# Minibinder design against a sigma-54 factor interaction domain-containing protein

The target was a sigma-54 factor interaction domain-containing protein from the FCB group.

Target sequence: MGAPDSVPFTTDPMVGESPAIRAIFDLIDRVATTPATVLITGESGTGKEVVARAIHHRSANTSSPFVSINCAGIPANLLEAELFGYEKDAFTEARISKKGLLELTEGGTAFLDEIGLMPLELQAKILSVLDTRTFRWLGGTKDIRANLRFVAATNEELEKAVATGRFRQDLFYRLKFVQISLPPLREGGG

Starting binder sequence: MSELKKYLKEKIKILKRNGVDTKEFEDALKKDLSLEELKELAQIMNMAFEEAVDERLNAGEDIEKLRKIGKEFSKVNYEFFKELDKEEQ

Structure prediction before any mutation:
Amino acid sequence: MGAPDSVPFTTDPMVGESPAIRAIFDLIDRVATTPATVLITGESGTGKEVVARAIHHRSANTSSPFVSINCAGIPANLLEAELFGYEKDAFTEARISKKGLLELTEGGTAFLDEIGLMPLELQAKILSVLDTRTFRWLGGTKDIRANLRFVAATNEELEKAVATGRFRQDLFYRLKFVQISLPPLREGGG
Amino acid sequence: MSELKKYLKEKIKILKRNGVDTKEFEDALKKDLSLEELKELAQIMNMAFEEAVDERLNAGEDIEKLRKIGKEFSKVNYEFFKELDKEEQ
């Protein structure tokens, strides 16, 4: 097969690709042409952001933004303000109105890294955005269309997080619309 | 196993109502499919659904109507994967 219509994540077929890596490239090619939410799982250092960028670059919007958002280590209210934006006076420190990252991602891809560590209160809001394709600024009343692709990544076993109440079960299954599981580095070589 | 196919048939009904050609999915469900093949089929249906919703939003269709359809489809998908996880135990 010499057709270039199924070009792997790299620009060339590579000697040494394992069957697992080839299956990942095939799924990337299939999902990239759709707006579907993708969950990427794998250990640290297995290339989750590289895969997210591959999905983005294989999409129809080659010049569109790719916005990376780390869900870990940020207080919930700050992450919320960063994602959704806010009106002036929506909270004590809101001196001016500001657009959020989701709005800045118009036409592109929002990469939600370490999704398993997203604060619970935000998980419900993200689920609503995934289901309705709309969101609002903090302190605002206008529905804003979320015209973007979500790609989420985690090195955490979300099943355990759901069982302990740290992650919402409904969000877990909504993220599993399309799942790409990356093999450990010890298995990725060919 | 029959519950998994039940949910996939429910997905097909929603897809048909929303203008998706489902012949390939219907033909696939007539076969004896493994759990992994059912999972893969469910994901392909999910991709088709997301594409159909996106196209209708871009065409200016009523957001509230599409929101209801989205919640309906997501509920069926939730039940499918919940049942799939039980079967894989």

All structures and changes in binding described here came from prediction, not measurement.

## 1. E50I+E51K

With E50I+E51K, predicted affinity fell far below that of the starting design. On binder helix 3, Glu50 had formed salt bridges with the target's Arg133 and Arg174 and a hydrogen bond to the Thr37 backbone. Ile50 kept only the packing against Pro35, Ala36 and Phe177, while Lys51 withdrew from Pro35. Losing an acid beside the arginines probably hurt, though the swaps were not separated. Both were dropped.

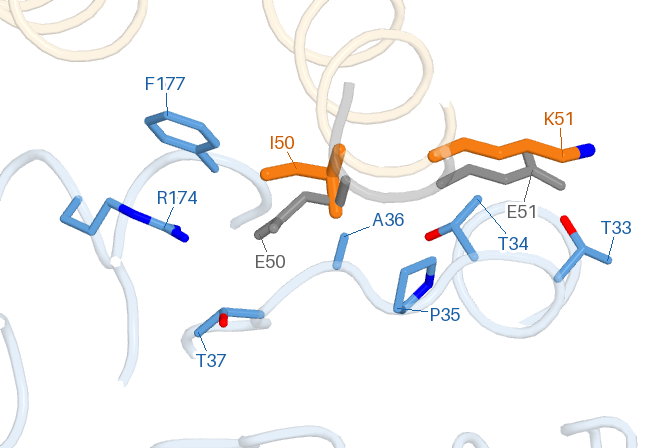
E50I+E51K near Pro35, Thr37, Arg174 and Phe177, with old side chains in gray, new ones in orange and target residues in blue. Only one of the repeated predictions is pictured each time, with dashes for its possible hydrogen bonds; only those that persist from model to model count as bonds in the text.

## 2. E50R+F81Q

Given E50R+F81Q, the model expected much weaker binding than for the starting design, which stayed in place. The candidate could not be positioned reliably, so its contacts were unknown. Arg50 may have been repelled by the target arginines that had paired with Glu50. On binder helix 4, Gln81 also removed an aromatic ring that had rested against the target's Tyr173.

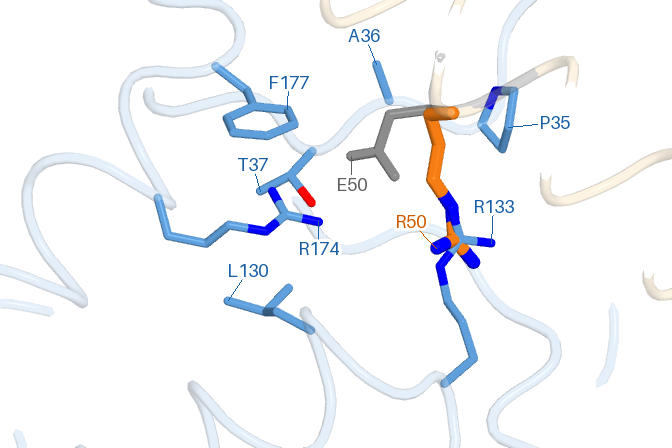
E50R, laid onto the earlier design's pose, near the target's Thr37, Arg133, Arg174 and Phe177.

## 3. I44E+I63P

The sequence containing I44E+I63P was predicted to bind more tightly and became the best design so far. Binder Ile44 had simply leaned against the target's Arg30, and Glu44 added a salt bridge to that contact. On helix 4, Ile63 had only grazed the target's Thr134, whereas the compact Pro63 ring settled against loop residues Thr132 and Thr134. Either swap could have supplied the gain.

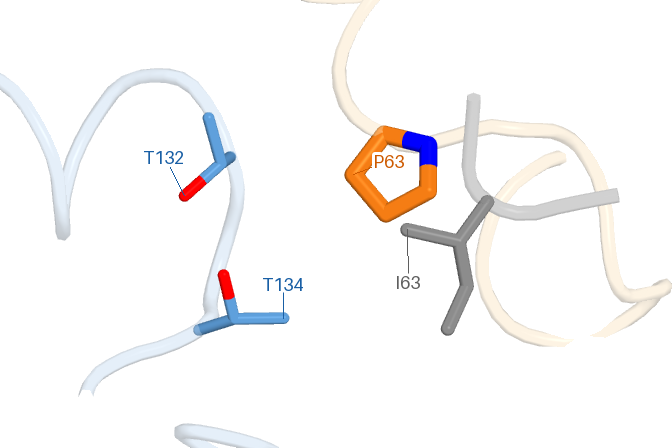
I63P beside the target's Thr132 and Thr134.

## 4. M47I

With M47I, predicted affinity stayed about level with the best design so far, and the swap was not kept. Met47, on binder helix 3, had lain against the target's Val31, Thr34 and Val178. The shorter, branched Ile47 traded Val31 for Arg30 and held the rest, suggesting that this largely nonpolar patch accepted either hydrophobic shape.

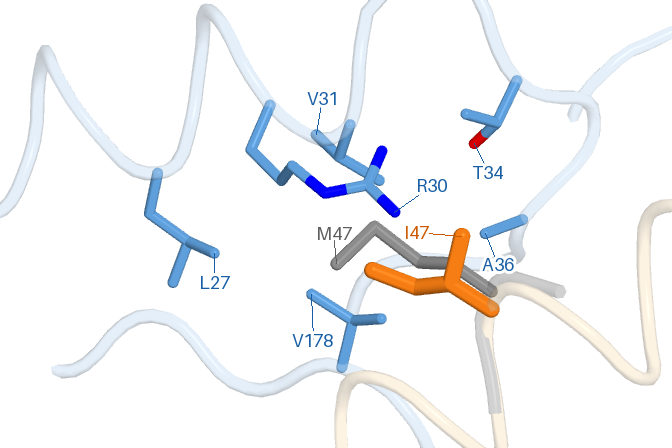
M47I among the target's Arg30, Val31, Thr34 and Val178.

## 5. E51A

Given E51A, the model expected essentially unaltered binding, so Glu51 stayed. This helix 3 residue had rested against the target's Pro35 without forming a salt bridge, and the small Ala51 hardly reached the proline. Its charge and length apparently mattered little, which pointed to position 50 as the likelier source of the loss in candidate 1.

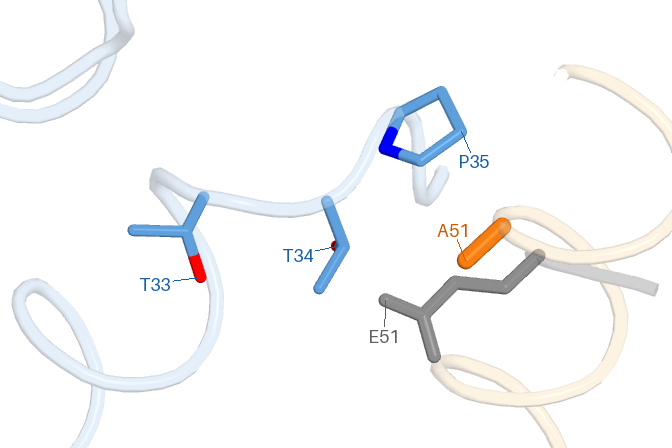
E51A next to the target's Thr33, Thr34 and Pro35.

## 6. Y78M

The sequence containing Y78M bound more tightly in the prediction, and the swap was carried forward. Tyr78, on binder helix 4, had hydrogen-bonded to the target's Gln169 and pressed against both it and Tyr173. Met78 retained only Tyr173, so the local contacts did not explain the gain. Flexible methionine may have let the binder settle differently: its Glu50 gained a hydrogen bond to Thr37, Val53 met Arg133, and Lys82 met Tyr173.

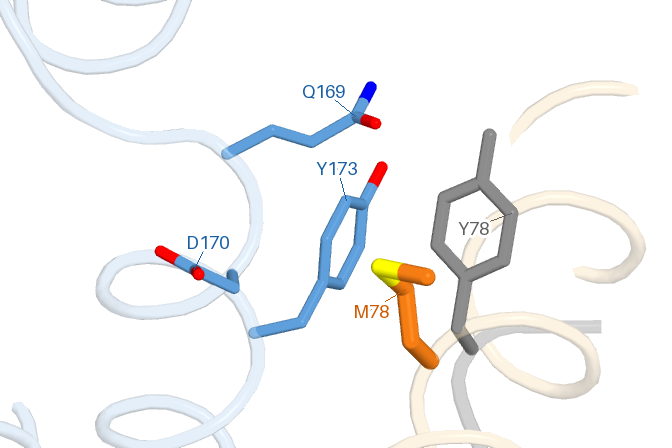
Y78M near the target's Gln169, Asp170 and Tyr173.

## 7. M47I

With M47I, now on the Met78 background, predicted affinity was about that of the best design so far. Binder position 47 again exchanged the target's Val31 for Arg30 while keeping Thr34 and Val178. Elsewhere, Glu44 drew against Arg30, and some contacts disappeared, including the hydrogen bond from binder Asp85 to Tyr173. The two hydrophobic residues still looked interchangeable, and Met47 stayed.

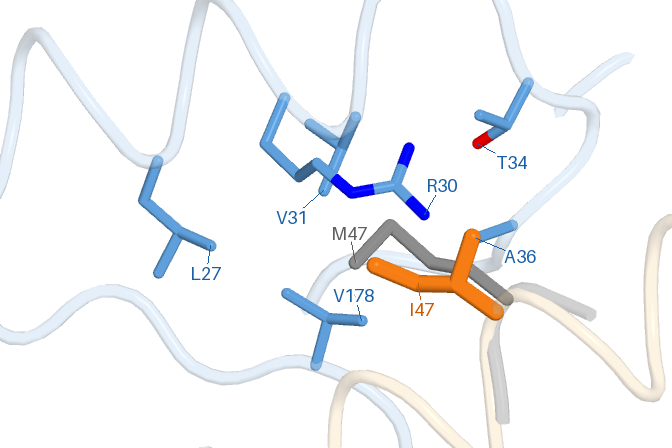
M47I on the Met78 background, near the target's Arg30, Val31, Thr34 and Val178.

## 8. E44W+E51R

Given E44W+E51R, the model expected about the same binding, and neither swap was adopted. Binder Trp44 gave up the salt bridge to the target's Arg30 and found no lasting partner. Arg51 replaced Glu51's packing against Thr34 and Pro35 with a hydrogen bond to Thr33. Either the effects cancelled or the Arg30 salt bridge was worth little.

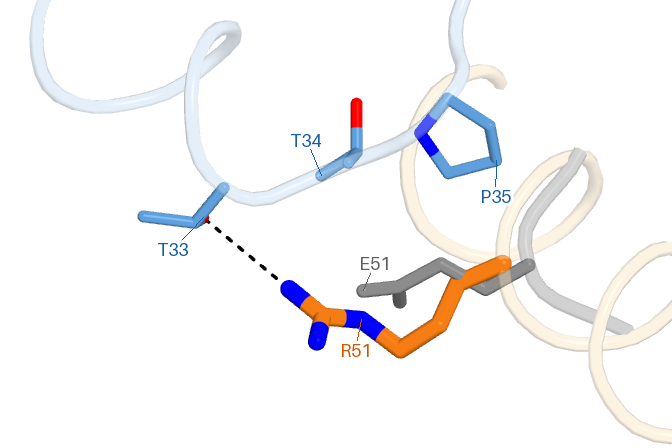
E51R beside the target's Thr33, Thr34 and Pro35.

## 9. S74I

The sequence containing S74I was computed to bind more tightly and became the best design so far. Ser74, on binder helix 4, had only brushed the target's Asp131, Arg174 and Phe177. Ile74 reached Asp170, Tyr173, Arg174 and Phe177 along a target helix, probably filling space that serine had left open. Binder Phe49 also came against Phe177, although some contacts elsewhere lapsed.

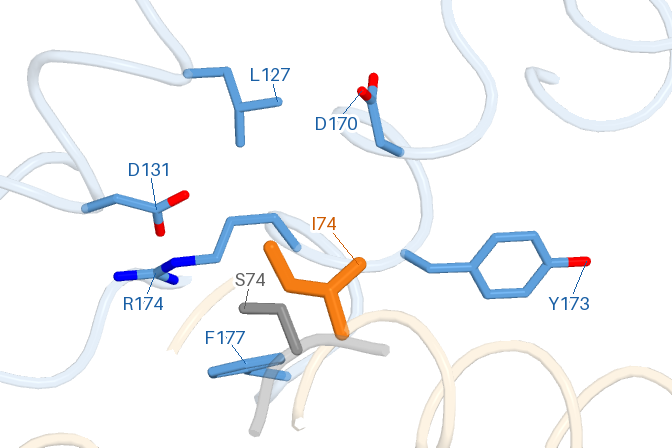
S74I facing the target's Asp170, Tyr173, Arg174 and Phe177.

## 10. N46G+M47I+L66A

With N46G+M47I+L66A, predicted affinity improved over the best design so far, and all three swaps were carried forward. Binder Gly46 lost Asn46's backbone hydrogen bond and close packing with the target's Phe177. Ile47 touched the same residues as Met47, and Ala66, like Leu66, scarcely reached Asp131.

These contacts offered no clear explanation. Smaller side chains may have allowed a closer fit, as binder Gln43 now met Val178 and Leu57 met Thr132, but other contacts were lost. M47I alone had been neutral, and neither other swap was isolated.

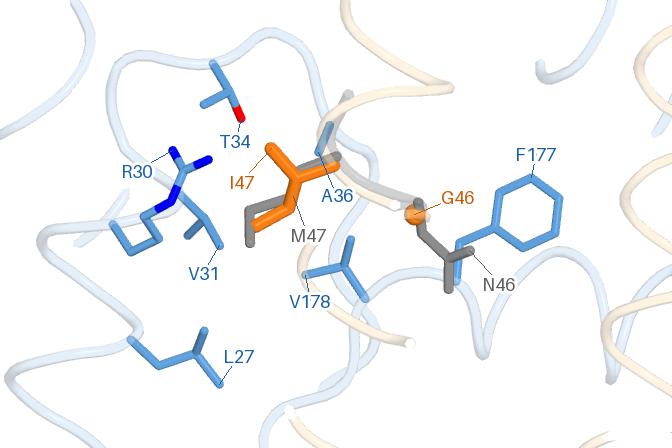
N46G+M47I near the target's Val31, Thr34, Phe177 and Val178.

## 11. L57F+A66L+M78Y

Given L57F+A66L+M78Y, the model expected little change in binding, and the candidate was set aside. On binder helix 3, Phe57 kept Leu57's contact with the target's Arg133 but exchanged Thr132 for Arg145. Leu66 remained marginal, and Tyr78 lay against Gln169 and Tyr173 just as Met78 had. Undoing two earlier swaps showed no net cost, so their benefit may have depended on context or been offset here.

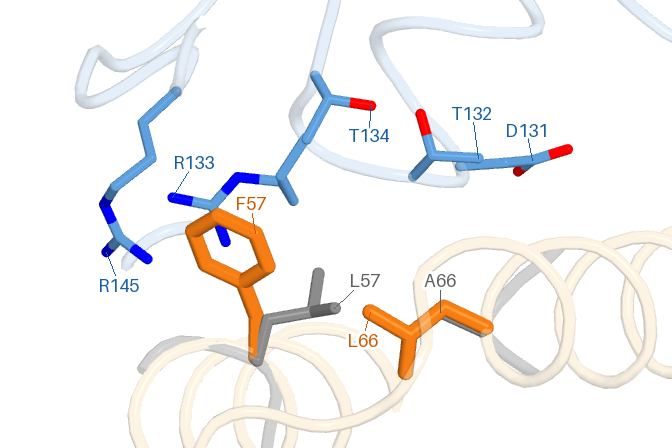
L57F+A66L near the target's Asp131, Thr132, Arg133 and Arg145.

## 12. K82E

The sequence containing K82E was predicted to bind about as tightly as the best design so far, and Lys82 was retained. This helix 4 lysine had hydrogen-bonded to the target's Gln169, whereas Glu82 made only glancing contact with Gln169 and Tyr173. Since even reversing the charge made little difference, the hydrogen bond probably contributed little.

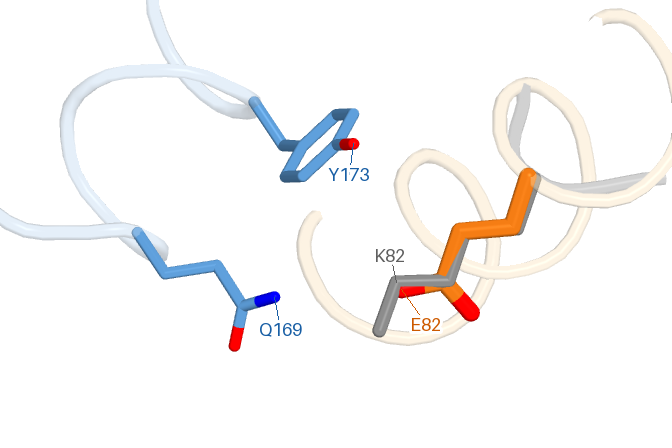
K82E near the target's Gln169 and Tyr173.

## 13. L57F+N77H

With L57F+N77H, predicted affinity dropped below the best design so far, and both swaps were discarded. Binder Phe57 left the target's Thr132 and lay against Arg133, Thr134 and Arg145. On helix 4, Asn77 had hydrogen-bonded to the Tyr173 backbone. His77 bonded to the Lys176 backbone instead, while touching Tyr173 and Phe177.

The bulkier rings may have shifted the binder, whose Gln43 lost its hydrogen bond to the Gln179 backbone. Phe57 had been tolerated in candidate 11, making His77 a suspect, though an unconfirmed one.

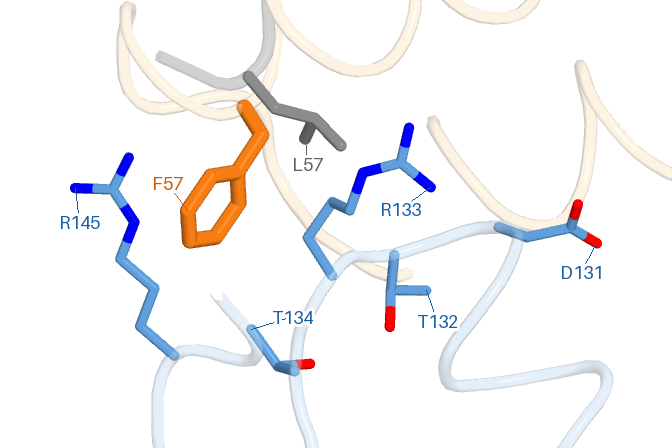
L57F beside the target's Thr132, Arg133, Thr134 and Arg145.

## 14. I74F

Given I74F, the model expected weaker binding, so Ile74 stayed. Binder Phe74 kept the target's Asp170 and Phe177 but exchanged Arg174 for Tyr173. Farther away, Ile47 lost Val178 and Pro63 lost Thr134, although Glu50 regained a salt bridge with Arg133. The broad, rigid ring probably fitted this space poorly and nudged the binder out of position.

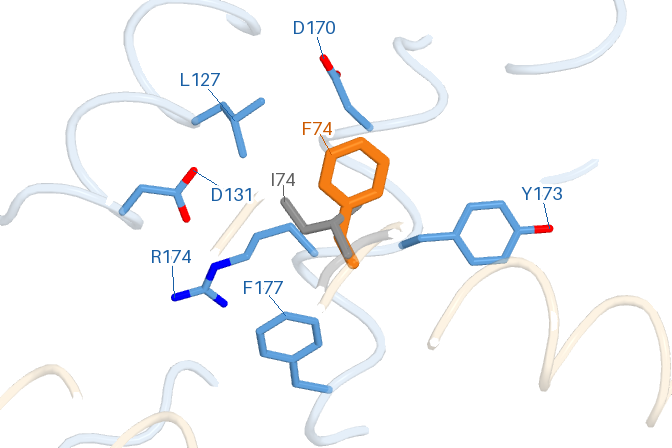
I74F among the target's Asp170, Tyr173, Arg174 and Phe177.

## 15. Q43N+N58K+I74R

The sequence containing Q43N+N58K+I74R bound with about the same predicted tightness and was not adopted. Binder Asn43 preserved the hydrogen bond to the target's Gln179 backbone but no longer reached Leu27. Lys58 lost Asn58's hydrogen bond to Arg145. Arg74 kept Ile74's contacts, reached Leu127 and formed a salt bridge with Asp131. Its flexible chain seemed to suit the space, and its gains may have balanced the other losses.

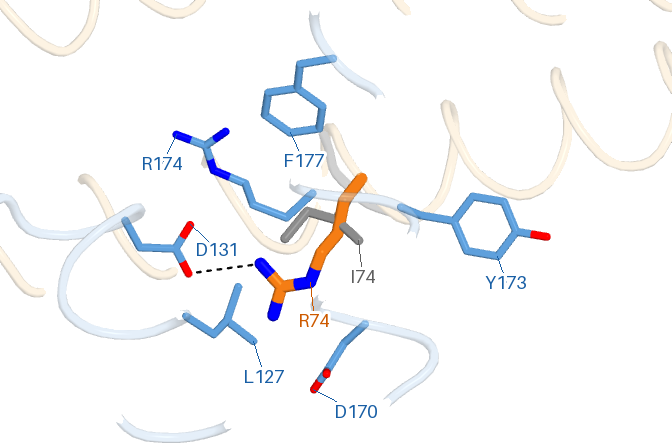
I74R near the target's Leu127, Asp131, Asp170, Arg174 and Phe177.

## What the predictions favor for this target

The best design overall was candidate 10, which carried I44E+N46G+M47I+I63P+L66A+S74I+Y78M. It had a confidently modelled interface and was predicted to bind far better than the start.

Final binder sequence: MSELKKYLKEKIKILKRNGVDTKEFEDALKKDLSLEELKELAQEMGIAFEEAVDERLNAGEDPEKARKIGKEFIKVNMEFFKELDKEEQ

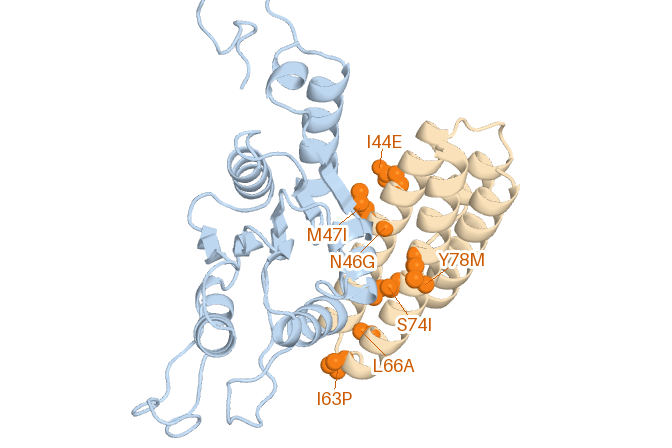
The whole final complex, with the target in pale blue, the binder in pale orange and side chains that differ from the start as orange spheres.

Binder helices 3 and 4 carried the interface, with Phe49, Glu50, Phe73, Ile74 and Asn77 gathered around the target's Phe177. The predictions favored an acid at position 50, facing Arg174 and the Thr37 backbone, and a side chain at 74 larger than serine but not a rigid ring. Isoleucine helped there, and arginine was tolerated alongside other swaps.

Position 47 took methionine or isoleucine against Thr34 and Val178. Beside Tyr173, methionine at 78 was favored over tyrosine when tested alone. Glu44, Pro63, Gly46 and Ala66 were favored only in combinations, while positions 51 and 82 appeared permissive.

The predictions argued against phenylalanine at 74, the L57F+N77H pair and, most strongly, the pairs that put a hydrophobic or basic residue in place of Glu50.